# A nanobody against a TfoX N-terminal domain protein

The target was a TfoX N-terminal domain-containing protein from Eubacteriales. Its binding site consisted mainly of strands and adjoining loops, with a helix contributing as well.

Target sequence: MGYPEDGVVQTWLDALQGLNVRVKKMFGCYCLYCDNQPVGWLHEGVLSLREVGLTYLPDHLKRPSPGDSIQEIPIPLDDCHCLWLPQAVQDTADRRKEQGKGPHERKSRG

Starting nanobody (VHH): QVQLVESGGGLVQPGGSLRLSCAASGFTLEYEVMTWVRQAPGKGPEWIAYILGSRSTIRTDSTKGRFTISRDNAKNTLYLQMTSLKPEDTALYYCAKDEPSGGEDSFDYRGPGTQVTVSS

Backbone model:
């Protein structure tokens, strides 16, 4: 197993150590889960966090516009120790849970 | 309760096309890793396509360029568009929700599947 890509993934996991996170390899990269919600993916040292409308992220991050085909925020490895990062990952998981409680969940009880 | 129900399978001639559908209930497809898996008689399961958010892939060379995975978020429905079908595509096709704690090529829920039979 040991090889550069695994070390980079471990760096991200270490930075998120207080959270209920794990990664799962798929598509030639790693999917990051928080509280069993897929919150983004890791590829080539970048965490592409799913866009859920967080308002406190620093301005240097490149955020998608509504309607863009890619609704993810690339976070470079250099930011992995930033104070906002653990909260951003957790809030993304939490907002995904709330977004996922739409009509499909209510109606599909039948 | 999580439920996945596939449809759209059937008997087609070689070279034909089918669009498979997978209607999901109990969760929102857009926010999960979803996959199409097929299993031919006497063979193990083959993961053929994945979709996560805005990203998707077709895994195998034998289906690349012939199959396309897509999602309609308003209908909470996953699709597999299949073209240029060959006899070796004959299989039970089912959609599955990826298992967050599992290894690569795993799932925690699947539908009962829809049969695709390609025969002249």

All structures and binding effects here were model predictions, and experiments might show otherwise. Numbering runs sequentially along each chain, without an antibody scheme, and residues belong to the binder unless marked as the target's. Each trial was compared with the current lead, the best design up to that point.

## CDR1 and CDR2 against the target's strands

Once R55L was introduced, the nanobody became a weaker predicted binder and was set aside. Arg55 in CDR2 had rested against target Trp41 and formed a salt bridge with target Glu72. Leucine offers neither a charge nor a flat stacking group, but no reliable complex was obtained to show what mattered.

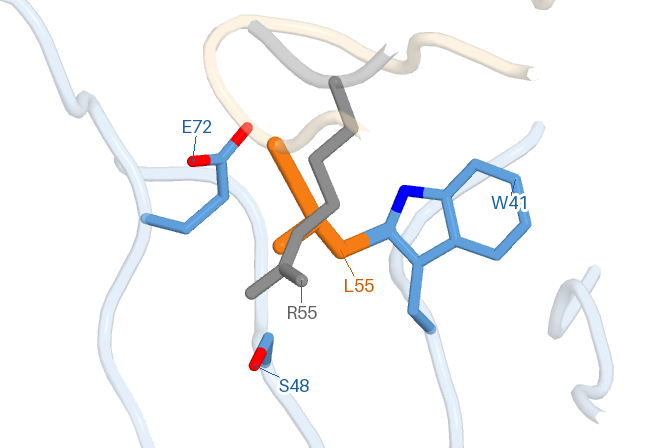
R55L beside target Trp41, Ser48 and Glu72, with the old side chain gray, the new one orange and target residues blue. In every panel, a dashed line is a polar contact in that particular model; some don't hold up in repeat predictions, and the text doesn't count them.

In the model, V33L rendered the binder less sticky toward the target, so the starting design stayed. Val33 in CDR1 had nestled against target Met26 and Pro38. The variant could not be placed with confidence, though this hydrophobic spot may have lacked room for leucine.

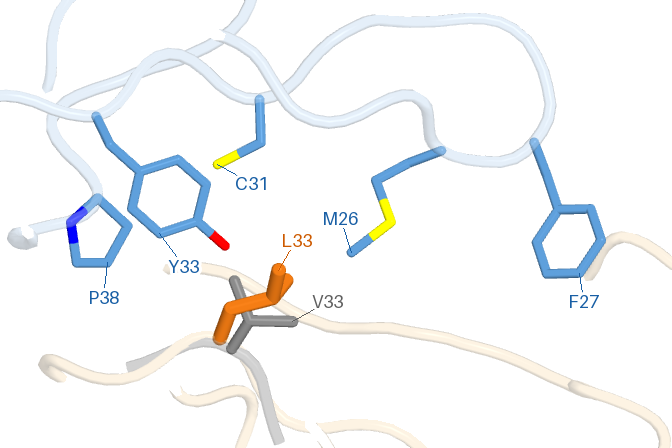
V33L beside target Met26, Phe27, Cys31, Tyr33 and Pro38.

The binder with I58G was a far stronger predicted hit and became the current lead. Ile58 in CDR2 had made no lasting contact, and glycine only grazed target Phe27. Neighbouring Thr57, however, gained a hydrogen bond to the target Met26 backbone and packing against target Cys29 and Trp41. The benefit was probably indirect, with this stretch settling differently without isoleucine.

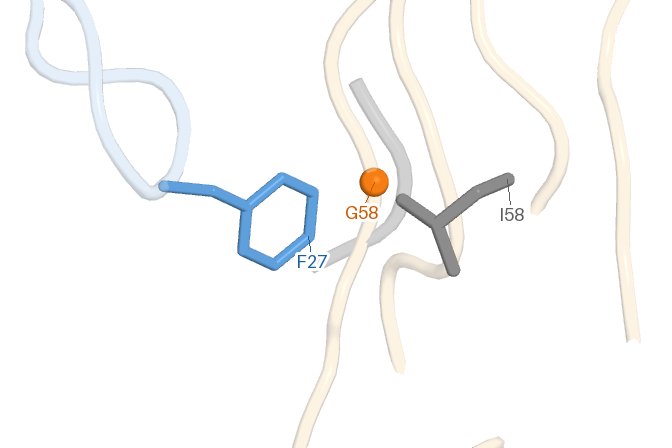
I58G near target Phe27, with the old binder laid onto the new pose.

## CDR3 and the surrounding loops

The Y50V+P100G variant's affinity was estimated to be far lower than the current lead's, and it was dropped. In CDR2, Val50 kept tyrosine's contact with target Met26 but exchanged target Phe27 for Trp41. In CDR3, Gly100 kept a backbone hydrogen bond to target Arg22 but lost proline's packing against target Tyr33 and Asn36. Hydrogen bonds from Thr57 and Glu99 also disappeared. This trial alone could not apportion the loss.

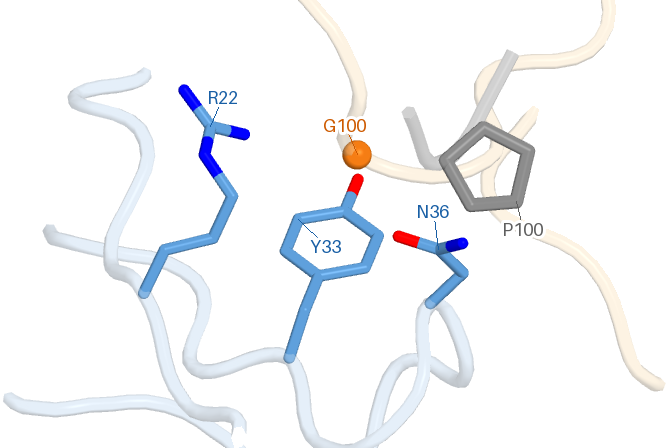
P100G beside target Arg22, Tyr33 and Asn36.

Introduced into the current lead, T28I+D105F produced a gain in predicted binding, and both were kept. Neither original residue had steadily touched the target. Ile28 in CDR1 now brushed target Gln99, Phe105 in CDR3 lay against target Phe27, and Glu30 gained a salt bridge with target Arg50. Aromatic packing was a plausible contributor, but neither mutation was tested alone.

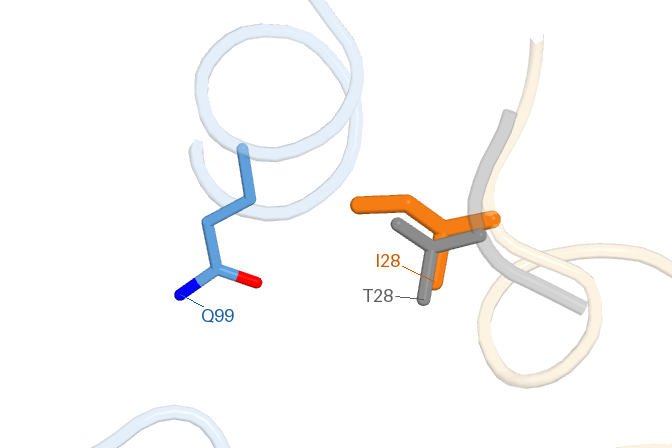
T28I beside target Gln99.

With E104W, the computed verdict for binding was severe impairment, so glutamate stayed. Glu104 in CDR3 had leaned on target Lys25, whereas tryptophan found no stable partner. The Glu30 salt bridge vanished, as did Ser54's hydrogen bonds to the target Ser69 backbone and, through its own backbone, to target Glu72. An acidic side chain may have suited the nearby lysine better than a bulky ring.

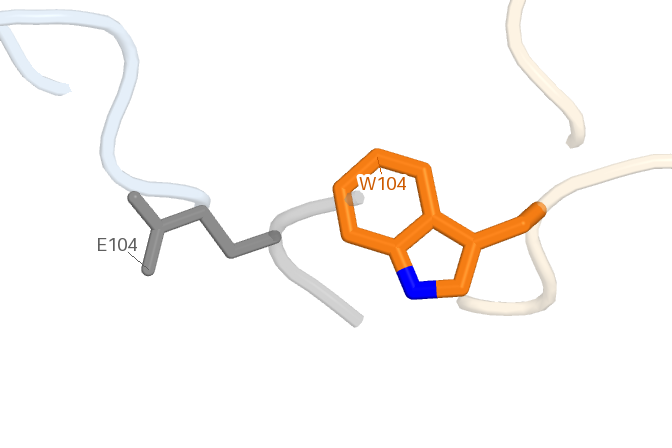
E104W, with the old binder laid onto the new pose and no target residue close enough to draw.

Once P100L was introduced, the nanobody became a far weaker predicted binder and was discarded. Leucine still touched target Arg22, Tyr33 and Asn36, but the backbone hydrogen bond to Arg22 was gone. Tyr31 and Glu32 gained bonds to target Arg96, while Glu30 and Ser54 lost some of theirs. Proline's ring may have held CDR3 in a shape that suited the wider interface.

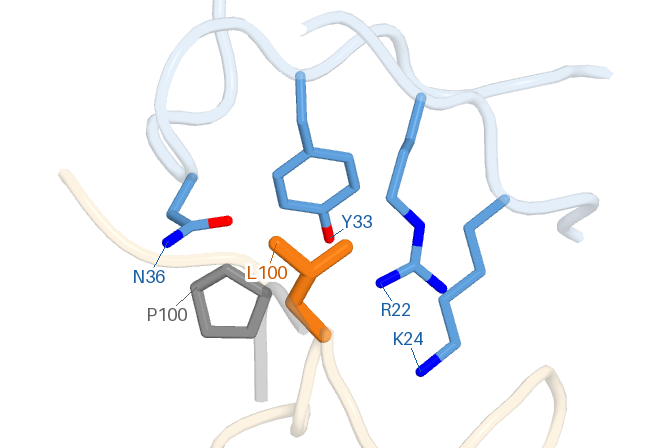
P100L beside target Arg22, Lys24, Tyr33 and Asn36.

In the model, E99D rendered the binder stickier toward the target, and it was carried forward. Both residues made the same backbone hydrogen bond from CDR3 to target Lys24. The side chain became one methylene shorter and kept its charge, but the contacts did not explain the gain.

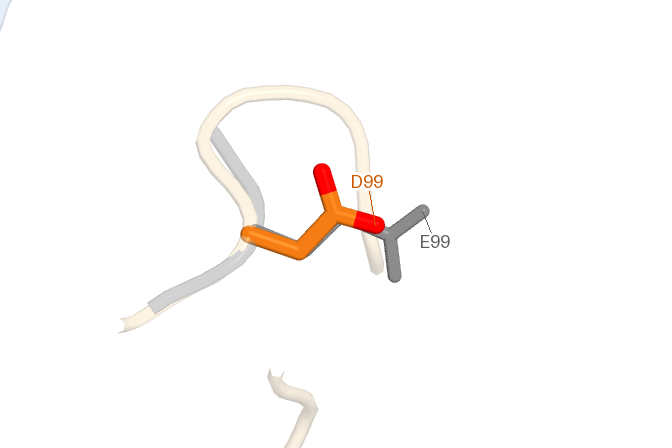
E99D, with no target residue close enough to draw.

## Around target Trp41 and Tyr33

The binder with R55F was predicted to be a comparable hit to the current lead, which stayed. By then, Arg55 lay against target Trp41 and His43 without its original salt bridge. Phenylalanine kept both partners and added target Cys29, while Thr57 shifted toward target Met26 and Phe27. A flat ring could apparently stand in for arginine's flat guanidinium group.

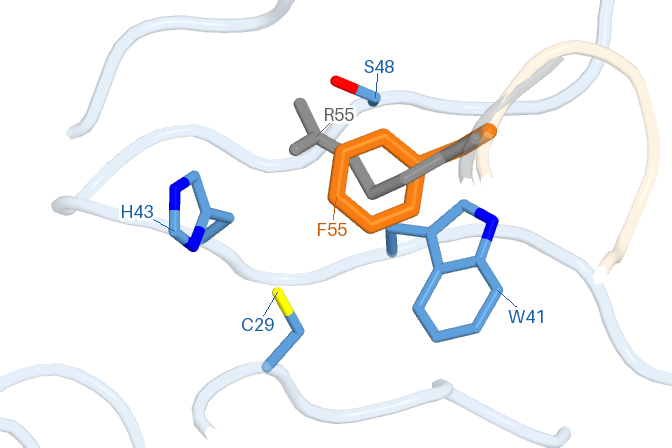
R55F beside target Cys29, Trp41, His43 and Ser48.

The P100Y variant's affinity was estimated to be far lower, and proline was retained. Tyrosine preserved proline's contacts and added a hydrogen bond to target Asn36, yet Ser54 lost hydrogen bonds to target Ser69, Gln71 and Glu72. An extra local contact thus seemed to come at the expense of fit elsewhere.

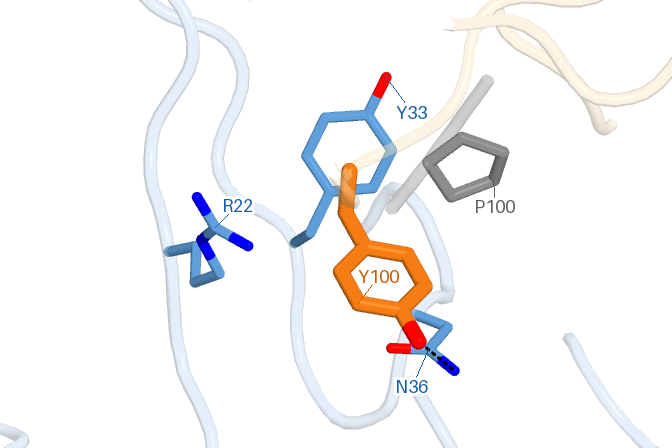
P100Y beside target Arg22, Tyr33 and Asn36.

## Along CDR2

Introduced into the current lead, V33T+I51P produced a large loss in predicted binding and was rejected. Val33 had contacted target Met26 and Pro38, and Ile51 had skimmed target Trp41. The variant gave no trustworthy pose. Threonine brings a hydroxyl to a hydrophobic spot and proline can distort a strand, so either could have contributed.

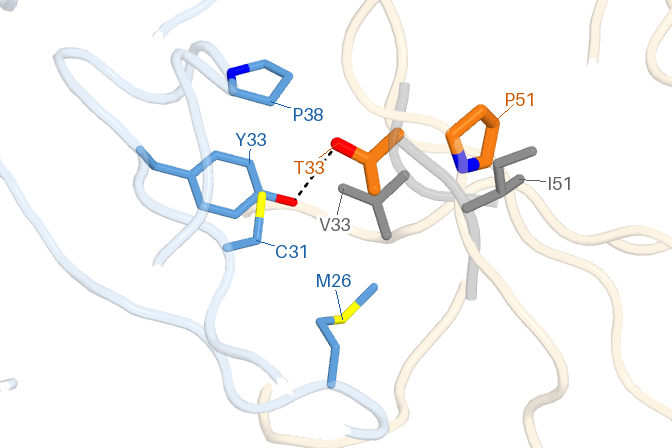
V33T+I51P with target Met26, Cys31, Tyr33 and Pro38.

With G53I, the computed verdict was severe impairment, so glycine stayed. Gly53 had only lightly touched target Arg50 and Glu72. Isoleucine pressed against target Pro38, Val39 and Arg50, while Leu52 lost its packing with target Pro38 and Arg50 and its backbone hydrogen bond to target Trp41. The added bulk appeared to displace a well-seated neighbour.

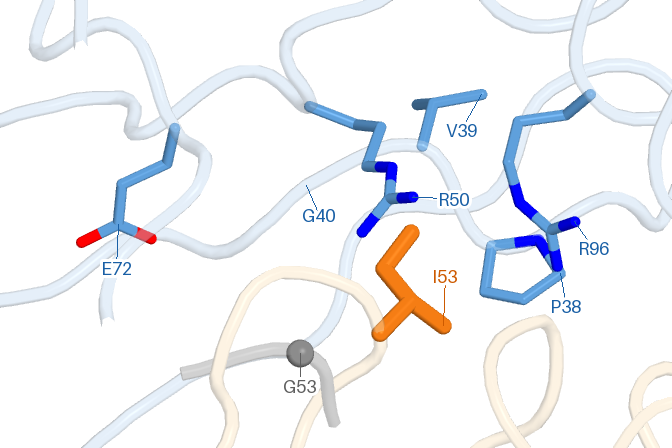
G53I among target Pro38, Val39, Gly40, Arg50, Glu72 and Arg96.

Once L52W+G58V was introduced, predicted binding became neither tighter nor weaker, and the pair was not adopted. Trp52 kept leucine's contacts with target Pro38, Gly40, Trp41 and Arg50 and added target Val39. Val58, like glycine, only grazed target Phe27. Hydrogen bonds from Glu30 to target Arg50 and from Ser106 to target Lys24 were lost, perhaps offsetting the extra packing.

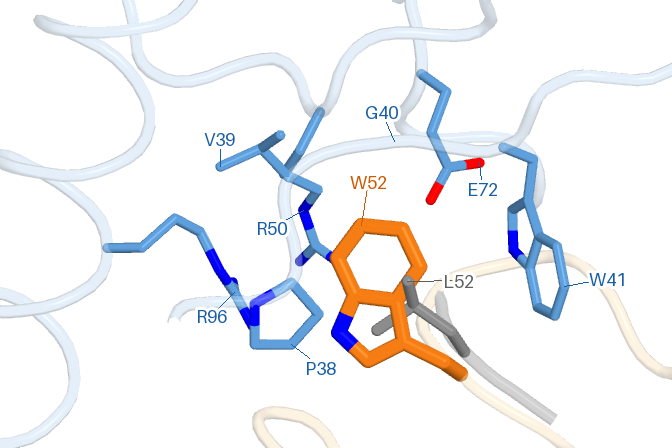
L52W among target Pro38, Val39, Gly40, Trp41 and Arg50.

The Y50V variant's affinity was estimated to be lower, so tyrosine stayed. Valine still reached target Met26 and Phe27 and added target Trp41, but Thr57 lost its hydrogen bond to target Met26 and its packing against target Trp41. The larger ring may have helped position Thr57. The loss was milder than with Y50V+P100G, suggesting that P100G had carried its own cost, although the leads differed.

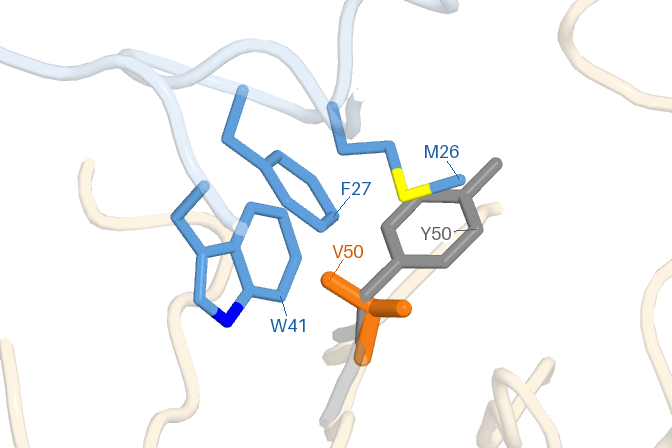
Y50V beside target Met26, Phe27 and Trp41.

Introduced into the current lead, S54L produced a loss in modelled binding and was dropped. Ser54 had hydrogen-bonded to the backbones of target Ser69 and Gln71 and to target Glu72. Leucine merely lay against target Ser69 and Ile70. This loop's polar groups probably suited a small hydroxyl better than a hydrocarbon.

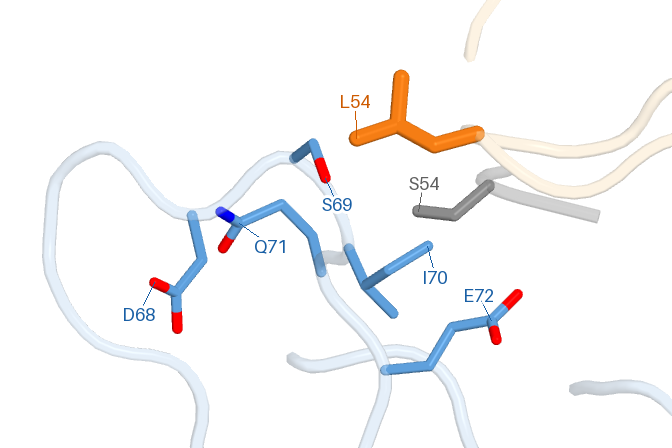
S54L beside the target stretch from Asp68 to Glu72.

With G58L, the computed verdict was essentially no change, and the current lead stood. Leucine, like glycine, made only glancing contact with target Phe27. Glycine was therefore not required here, and the earlier gain seemed tied to removing isoleucine in that design, rather than to removing bulk in general.

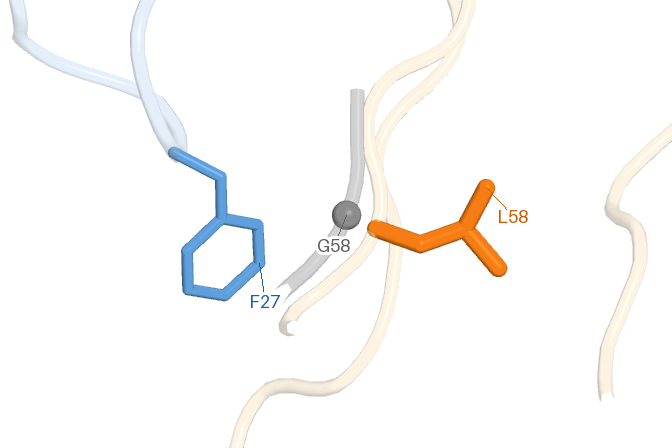
G58L beside target Phe27.

## The whole interface

The best design carried T28I+I58G+E99D+D105F. It was predicted to bind far better than the starting nanobody, with a confidently modelled interface.

Final sequence: QVQLVESGGGLVQPGGSLRLSCAASGFILEYEVMTWVRQAPGKGPEWIAYILGSRSTGRTDSTKGRFTISRDNAKNTLYLQMTSLKPEDTALYYCAKDDPSGGEFSFDYRGPGTQVTVSS

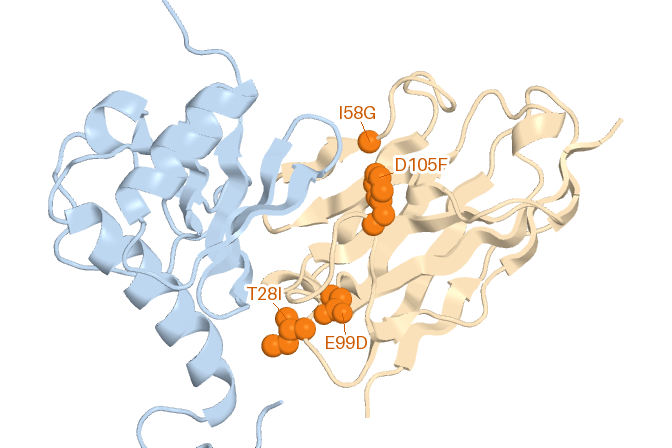
The final complex, with the target pale blue, the binder pale orange and side chains that differ from the start as orange spheres.

The predictions favored hydrophobic cover for target Met26, Phe27, Pro38 and Trp41, supplied by a compact Val33, an aromatic Tyr50 and Leu52. Phe105 joined this patch, though its benefit was seen only together with Ile28. In CDR2, they also favored a tiny Gly53, small hydrogen-bonding side chains at Ser54 and Thr57, and a flat group at position 55, either arginine or phenylalanine. Position 58 accepted glycine or leucine.

In CDR3, the models preferred a rigid Pro100 against target Tyr33 and Asn36, the shorter acid at position 99, and Glu104 over tryptophan, while Asp98 supplied a salt bridge to target Lys24. They argued against replacing Pro100, placing isoleucine at 58, combining Thr33 with Pro51, or adding hydrophobic bulk at 33, 53 or 54. New local contacts tended not to improve predicted binding when established hydrogen bonds were lost along the way.